Recognition of a mycobacterial DUF2511 protein by a nanobody

The starting design is a nanobody that sits against a loop and neighboring helices of a DUF2511 domain-containing protein from Mycobacterium sp. All structures and effects described here are computed, not measured.

Target: MPVARFLLIVTLSAAACSSAPPPVRAEHLSKESFGGAWPFTPAAGTLTCHMSKGGSITFTPDGSRTTYAVDETADEWSAKEGWHPMTEIALDDPGLPGLKVSERDVVKQGRRICEAAG

Starting design, numbered sequentially rather than by an antibody scheme: QVQLQESGGGLVQAGGSLRLSCAASGSTSGIIYMGWYRQAPGKEREFVAGIIINGTINYADSVKGRFTISRDNAKNTVYLQMNSLKPEDTAVYYCAVVEGSVSPGRPYSSPKDIYWGQGTQVTVSS

The predicted pose of the binder on its target:
Amino acid sequence: MPVARFLLIVTLSAAACSSAPPPVRAEHLSKESFGGAWPFTPAAGTLTCHMSKGGSITFTPDGSRTTYAVDETADEWSAKEGWHPMTEIALDDPGLPGLKVSERDVVKQGRRICEAAG
Amino acid sequence: QVQLQESGGGLVQAGGSLRLSCAASGSTSGIIYMGWYRQAPGKEREFVAGIIINGTINYADSVKGRFTISRDNAKNTVYLQMNSLKPEDTAVYYCAVVEGSVSPGRPYSSPKDIYWGQGTQVTVSS
């Protein structure tokens, strides 16, 4: 009877063999596809969680070299990191003239980015 | 919680004036916006006038020059002076109040729900 040879291949996953996860995680967002209130005057950009900076949430509009502090943690880091205040790109709330659309939904998305098992 | 009490509505002839008041009570230290909205029968509620804690005032185009919003901070009361009233101004008028916090570098935004008054009827006869 032929003896079958079983080769045990222990493969490290690409995630395990690659460099450690970066200290940031990022997701591209757009006003058109976002399932919540969109608080930014630019219609699209990259939302980033900076895990090495207390989980700071920032937004960089498409085509821009300027990064904006979205949450209070990011505000605390903004002087050191050169992040701009969100007020510069805050979208007006048409239902409450003079107020801005709340960043609440985008911050929730940023927290999910921070908390992803990655 | 914030409780709102509107007053000052009523019946007035076209061209006349009314003054609405809305007094906020309860936990009022977090109020960043007070405003007036109106709803005519069969229509959606629409913005009339609003005032932000930083002093910024906005009016709907249809009332500019005729209506004036003001605030008494000591009483947590917002007023709407309505002059040159037209039949088209006939509606239930609602006070709205928004709580939020003001921090450097952050927008004035509504992180919480809006508080609404019960409404006061304004009727302008021709």

The target loop from Gly95 to Leu99 rests against binder Ile32, Tyr33, Tyr37, Phe47, Ile52, Asn58 and Val98. In the binder's CDR3, Arg106 forms salt bridges with target Asp75 and Glu103, while Pro107, Tyr108, Ser109 and Pro111 meet the target between Lys100 and Arg104. Each candidate edits the parent sequence, the best binder design so far.

1. Changing proline 104 to aspartate and isoleucine 114 to asparagine makes the binder inferior to the parent sequence in predicted binding. These CDR3 residues originally graze target Asp75 and Leu96, respectively, and neither replacement keeps a lasting contact. Binder Ile32 also leaves target Leu99. The effects of the two edits cannot be separated.

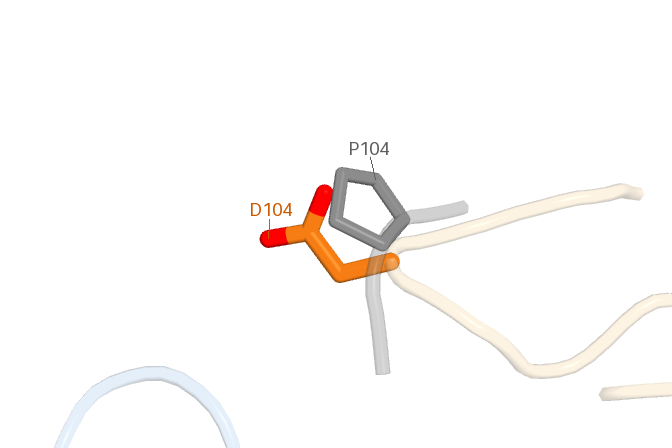
Proline 104 to aspartate, with the old side chain gray and the new orange; target residues, blue elsewhere, are too distant to appear. Only one of the repeated predictions is pictured each time, with dashes for its possible hydrogen bonds; a bond that most other predictions lack is treated as absent in the text.

2. With tyrosine 33 changed to valine, modelled recognition of the target is poorer. The CDR1 tyrosine lies against target Leu96 and Leu99, whereas the variant cannot be placed reliably. Valine is hydrophobic but is probably too short to cover these leucines.

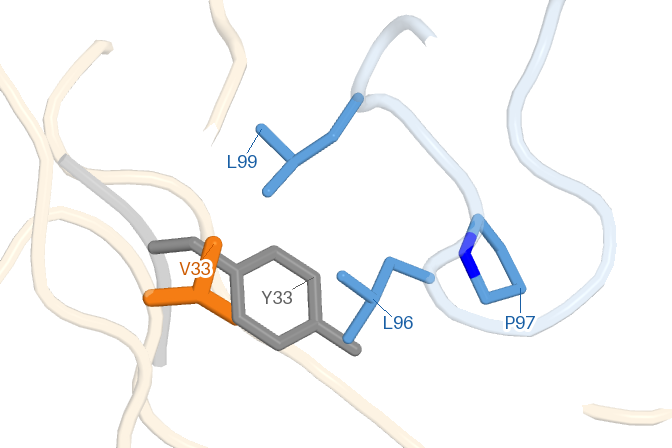
Tyrosine 33 to valine, beside target Leu96, Pro97 and Leu99.

3. The candidate changing valine 98 to isoleucine and arginine 106 to serine is expected to bind far less strongly. No dependable arrangement emerges. Serine cannot reproduce the salt bridges to target Asp75 and Glu103, and isoleucine may crowd target Leu96 and Leu99, so either edit could be responsible.

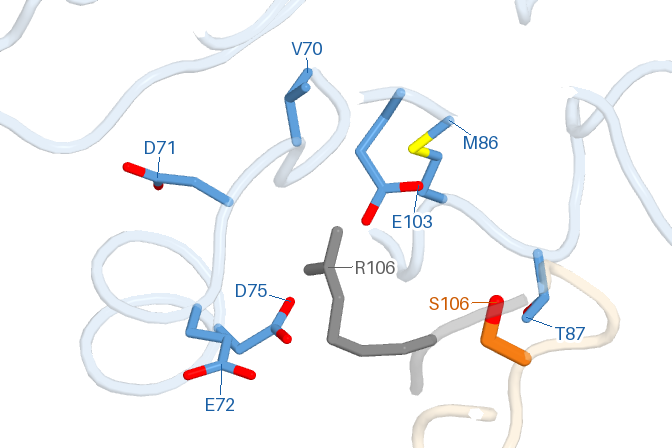
Arginine 106 to serine, laid onto the parent's pose near target Asp71, Asp75 and Glu103.

4. After the edit of tyrosine 108 to asparagine, the computed interface binds about as well, and the parent sequence stays. Position 108 loses its backbone hydrogen bond with target Lys100, while binder Arg106 gains contacts with target Ala69 and Val70, which may compensate.

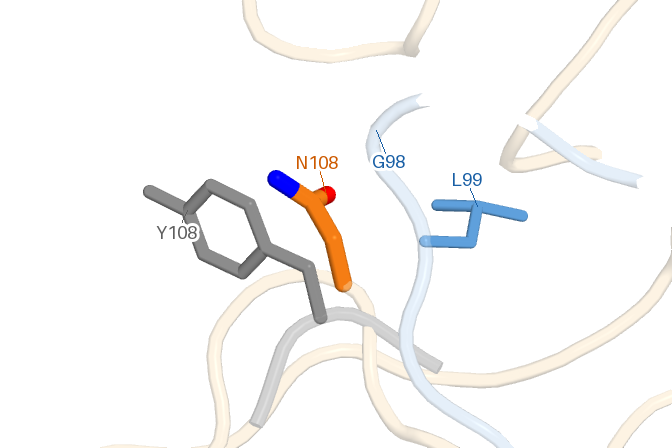
Tyrosine 108 to asparagine, with target Gly98 and Leu99.

5. Changing tyrosine 33 to proline is predicted to give a far inferior binder. The packing against target Leu96 and Leu99 gives way to an uncertain placement. Proline removes the aromatic ring and also the backbone NH, so it may distort CDR1 as well.

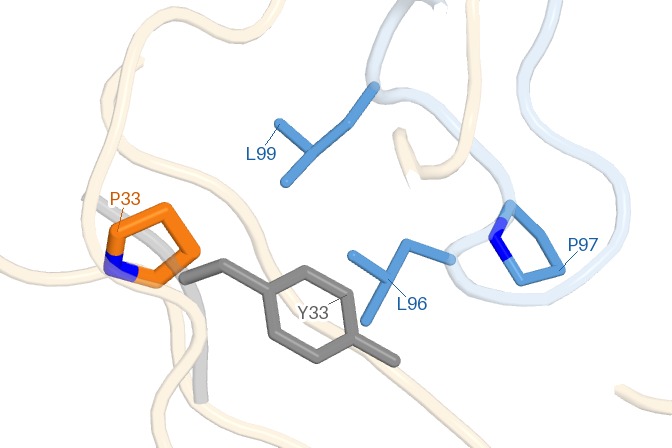
Tyrosine 33 to proline, laid onto the parent's pose beside target Leu96, Pro97 and Leu99.

6. In the isoleucine 32 to methionine candidate, predicted recognition is poorer. Isoleucine rests against target Leu99, which methionine only brushes. A branched side chain probably fills this contact better than a slender, flexible one.

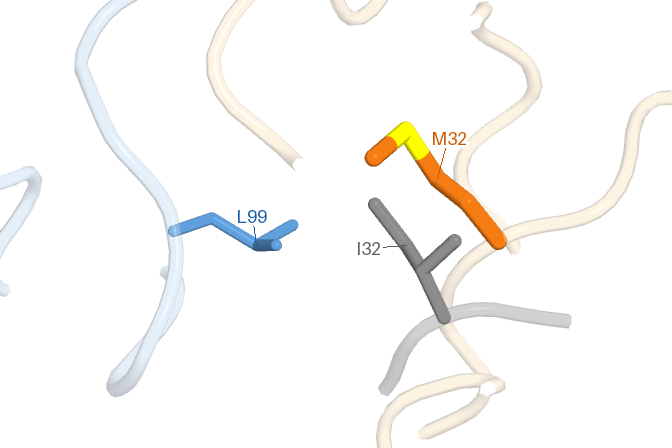
Isoleucine 32 to methionine, next to target Leu99.

7. The candidate changing isoleucine 32 to leucine and arginine 106 to lysine is expected to bind about as strongly, and is not kept. Leucine preserves the contact with target Leu99. Lysine retains the salt bridge to target Asp75, though it merely rests against Glu103. Conserving branching and positive charge appears sufficient in this combination.

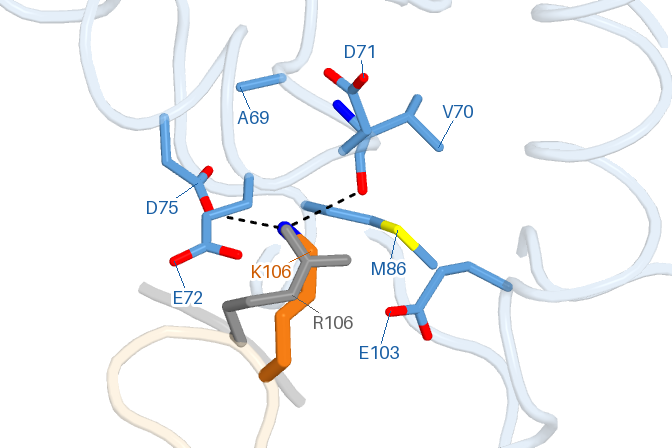
Arginine 106 to lysine, among target Val70, Asp71, Asp75 and Glu103.

8. With glycine 105 changed to asparagine, the modelled interface binds better, and this becomes the parent sequence. Glycine only skims the surface. Asparagine hydrogen bonds to target Asp75 and nestles against it and Pro85, while its backbone pairs with that of target Thr87. A small polar side chain seems to anchor a loosely held part of CDR3.

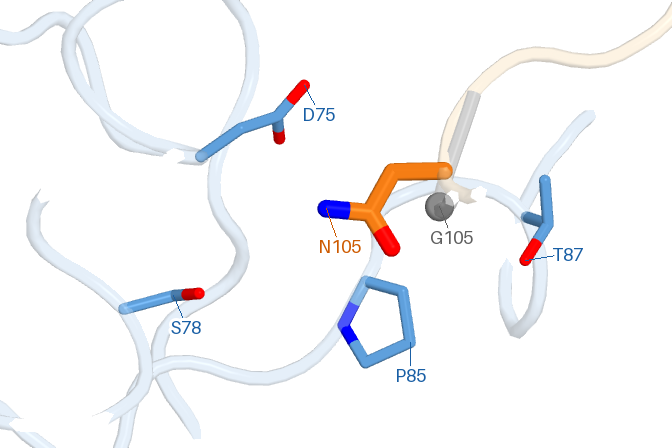
Glycine 105 to asparagine, with target Asp75, Ser78, Pro85 and Thr87.

9. Changing tyrosine 33 to aspartate leaves predicted binding far inferior to that of the parent sequence. The variant has no well-defined position on the target. A short, charged side chain is probably a poor substitute for a ring against the nonpolar target Leu96 and Leu99.

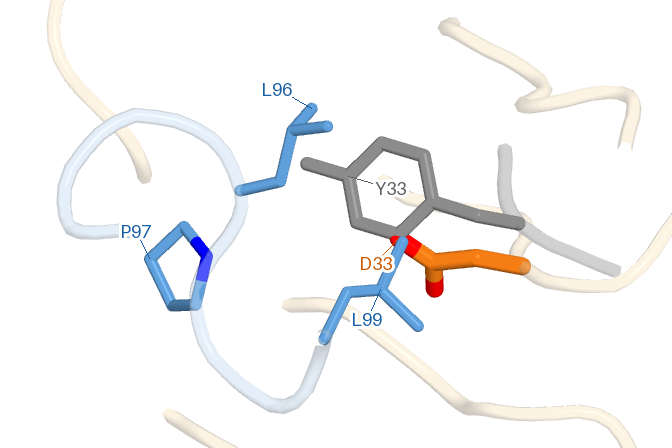
Tyrosine 33 to aspartate, beside target Leu96, Pro97 and Leu99.

10. In the isoleucine 52 to threonine candidate, computed recognition is essentially intact, and the parent sequence stays. The smaller CDR2 residue still meets target Gly98 but no longer Leu99. Hydrogen bonds from binder Tyr108 and Ser109 to target Lys100 and Glu103 also disappear, at little apparent cost.

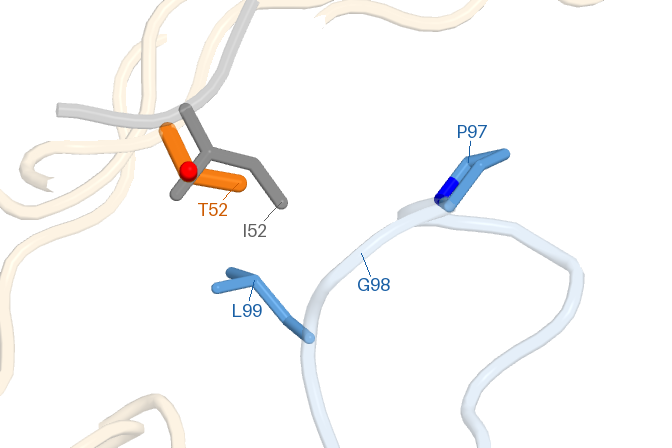
Isoleucine 52 to threonine, with target Pro97, Gly98 and Leu99.

11. The candidate changing isoleucine 52 to threonine and isoleucine 114 to phenylalanine is expected to bind far less strongly. Phenylalanine gains packing against target Leu96, but binder Thr52 disengages, and CDR3 loses backbone hydrogen bonds to target Lys100 and Arg104. Since threonine alone is tolerated, the bulky ring probably shifts the binder, by itself or in combination.

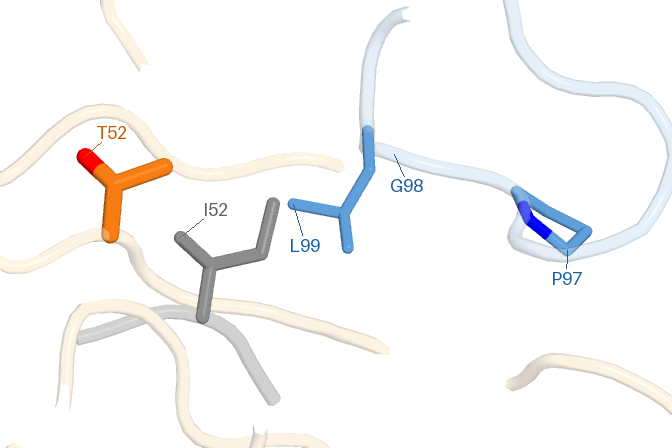
Isoleucine 52 to threonine, near target Pro97, Gly98 and Leu99.

12. With isoleucine 52 changed to threonine and lysine 112 to proline, the predicted interface binds far better, and both edits enter the parent sequence. Lysine hardly reaches target Arg104, whereas proline sits against target Ser102 and hydrogen bonds to Arg104 through its backbone. Binder Pro104 and Asn105 gain backbone hydrogen bonds with target Thr87 and Met86, although some other CDR3 contacts lapse. Threonine alone changes little, which points to proline, perhaps because it stiffens the loop in a suitable shape.

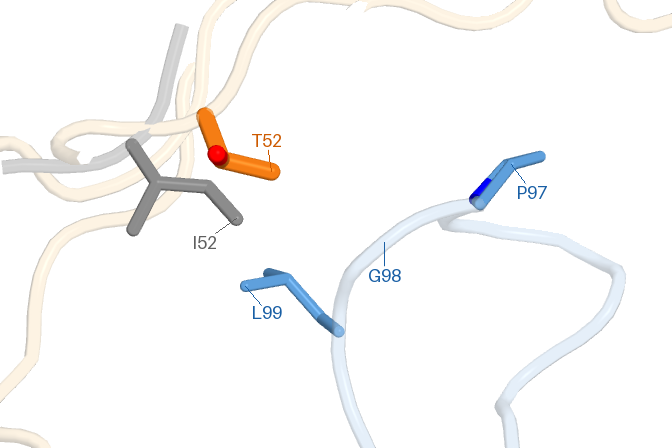
Isoleucine 52 to threonine, alongside target Pro97, Gly98 and Leu99.

13. Changing valine 98 to glutamine and arginine 106 to valine makes the binder far inferior in modelled binding. Its placement becomes unreliable. Glutamine brings a polar group to target Leu96 and Leu99, and valine removes the charge paired with target Asp75 and Glu103. Either mismatch could explain the loss.

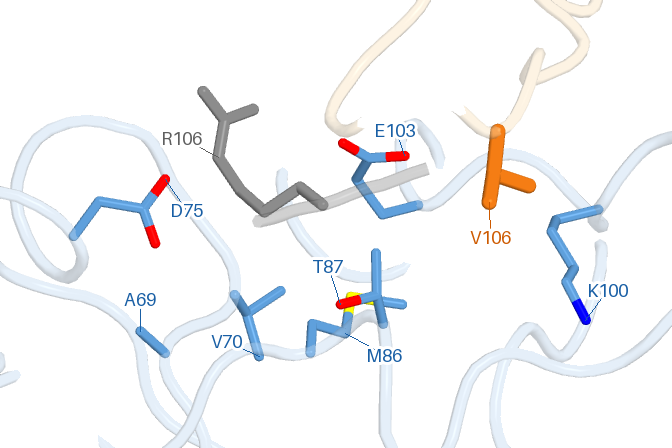
Arginine 106 to valine, laid onto the parent's pose near target Val70, Asp75 and Glu103.

14. In the serine 103 to asparagine candidate, predicted recognition is much poorer. Exchanging a glancing contact with target Thr87 for one with Glu72 explains little. However, binder Pro104 and Asn105 lose their backbone hydrogen bonds to the target's Met86 and Thr87 segment, suggesting that the larger residue disturbs the loop's shape.

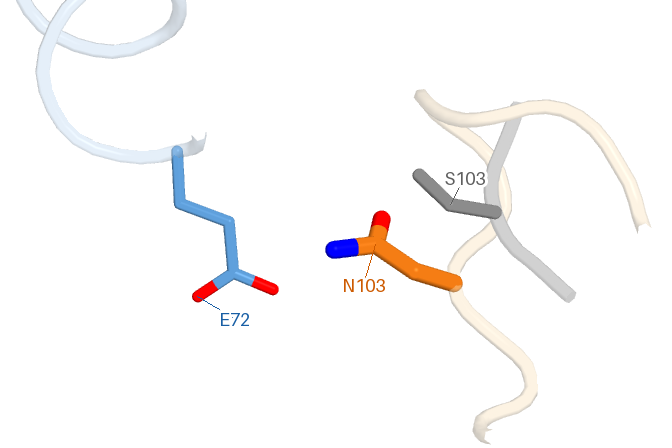
Serine 103 to asparagine, next to target Glu72.

15. The tyrosine 108 to arginine candidate is expected to bind far less strongly. In the current parent sequence, tyrosine lies against target Lys100 and Ser102 and hydrogen bonds with Lys100 and Glu103. Arginine instead forms a salt bridge with target Asp75, possibly competing with binder Arg106. The earlier tolerance of asparagine may reflect its lack of charge and a parent in which the ring is less engaged.

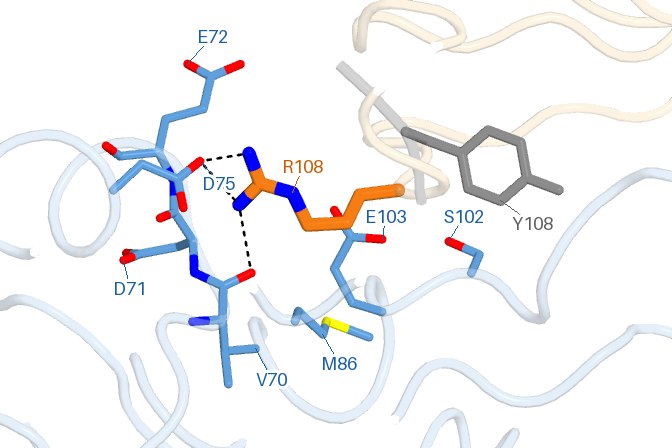
Tyrosine 108 to arginine, among target Asp75, Ser102 and Glu103.

16. With proline 112 changed to leucine, the computed interface binds far worse. The packing with target Ser102 and hydrogen bond to Arg104 fade to faint contacts. Neither leucine nor the original lysine matches proline, suggesting that its constrained ring matters more than hydrophobicity.

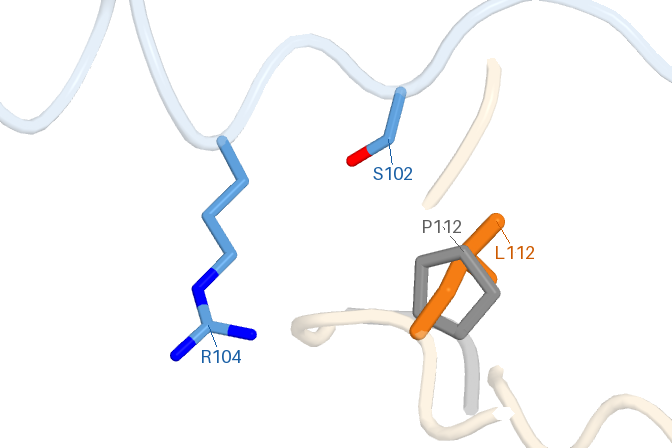
Proline 112 to leucine, with target Ser102 and Arg104.

The best design changes isoleucine 52 to threonine, glycine 105 to asparagine and lysine 112 to proline. It has a confidently modelled interface and is predicted to bind far better than the starting design.

Final design: QVQLQESGGGLVQAGGSLRLSCAASGSTSGIIYMGWYRQAPGKEREFVAGITINGTINYADSVKGRFTISRDNAKNTVYLQMNSLKPEDTAVYYCAVVEGSVSPNRPYSSPPDIYWGQGTQVTVSS

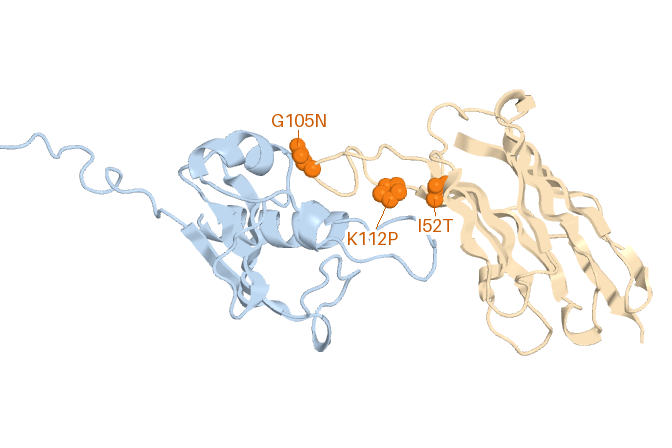
The final complex, with the target pale blue, the binder pale orange and the side chains that differ from the start as orange spheres.

Against target Leu96 and Leu99, the predictions favor a hydrophobic binder surface, with tyrosine at 33, a branched residue at 32 and probably valine at 98, though that position is never edited alone. Binder Tyr37, Phe47 and Asn58 hold the same loop but are untested, and position 52 accepts isoleucine or threonine.

Near the acidic target Asp75 and Glu103, they appear to favor a positive charge at binder position 106, on evidence from paired edits. Around it they favor a well-shaped CDR3, with serine at 103, asparagine at 105, tyrosine at 108 and proline at 112, supporting backbone hydrogen bonds to target Met86, Thr87 and Arg104. They disfavor losing the ring at binder position 33, methionine at 32, a second arginine at 108 and, at least alongside Thr52, phenylalanine at 114.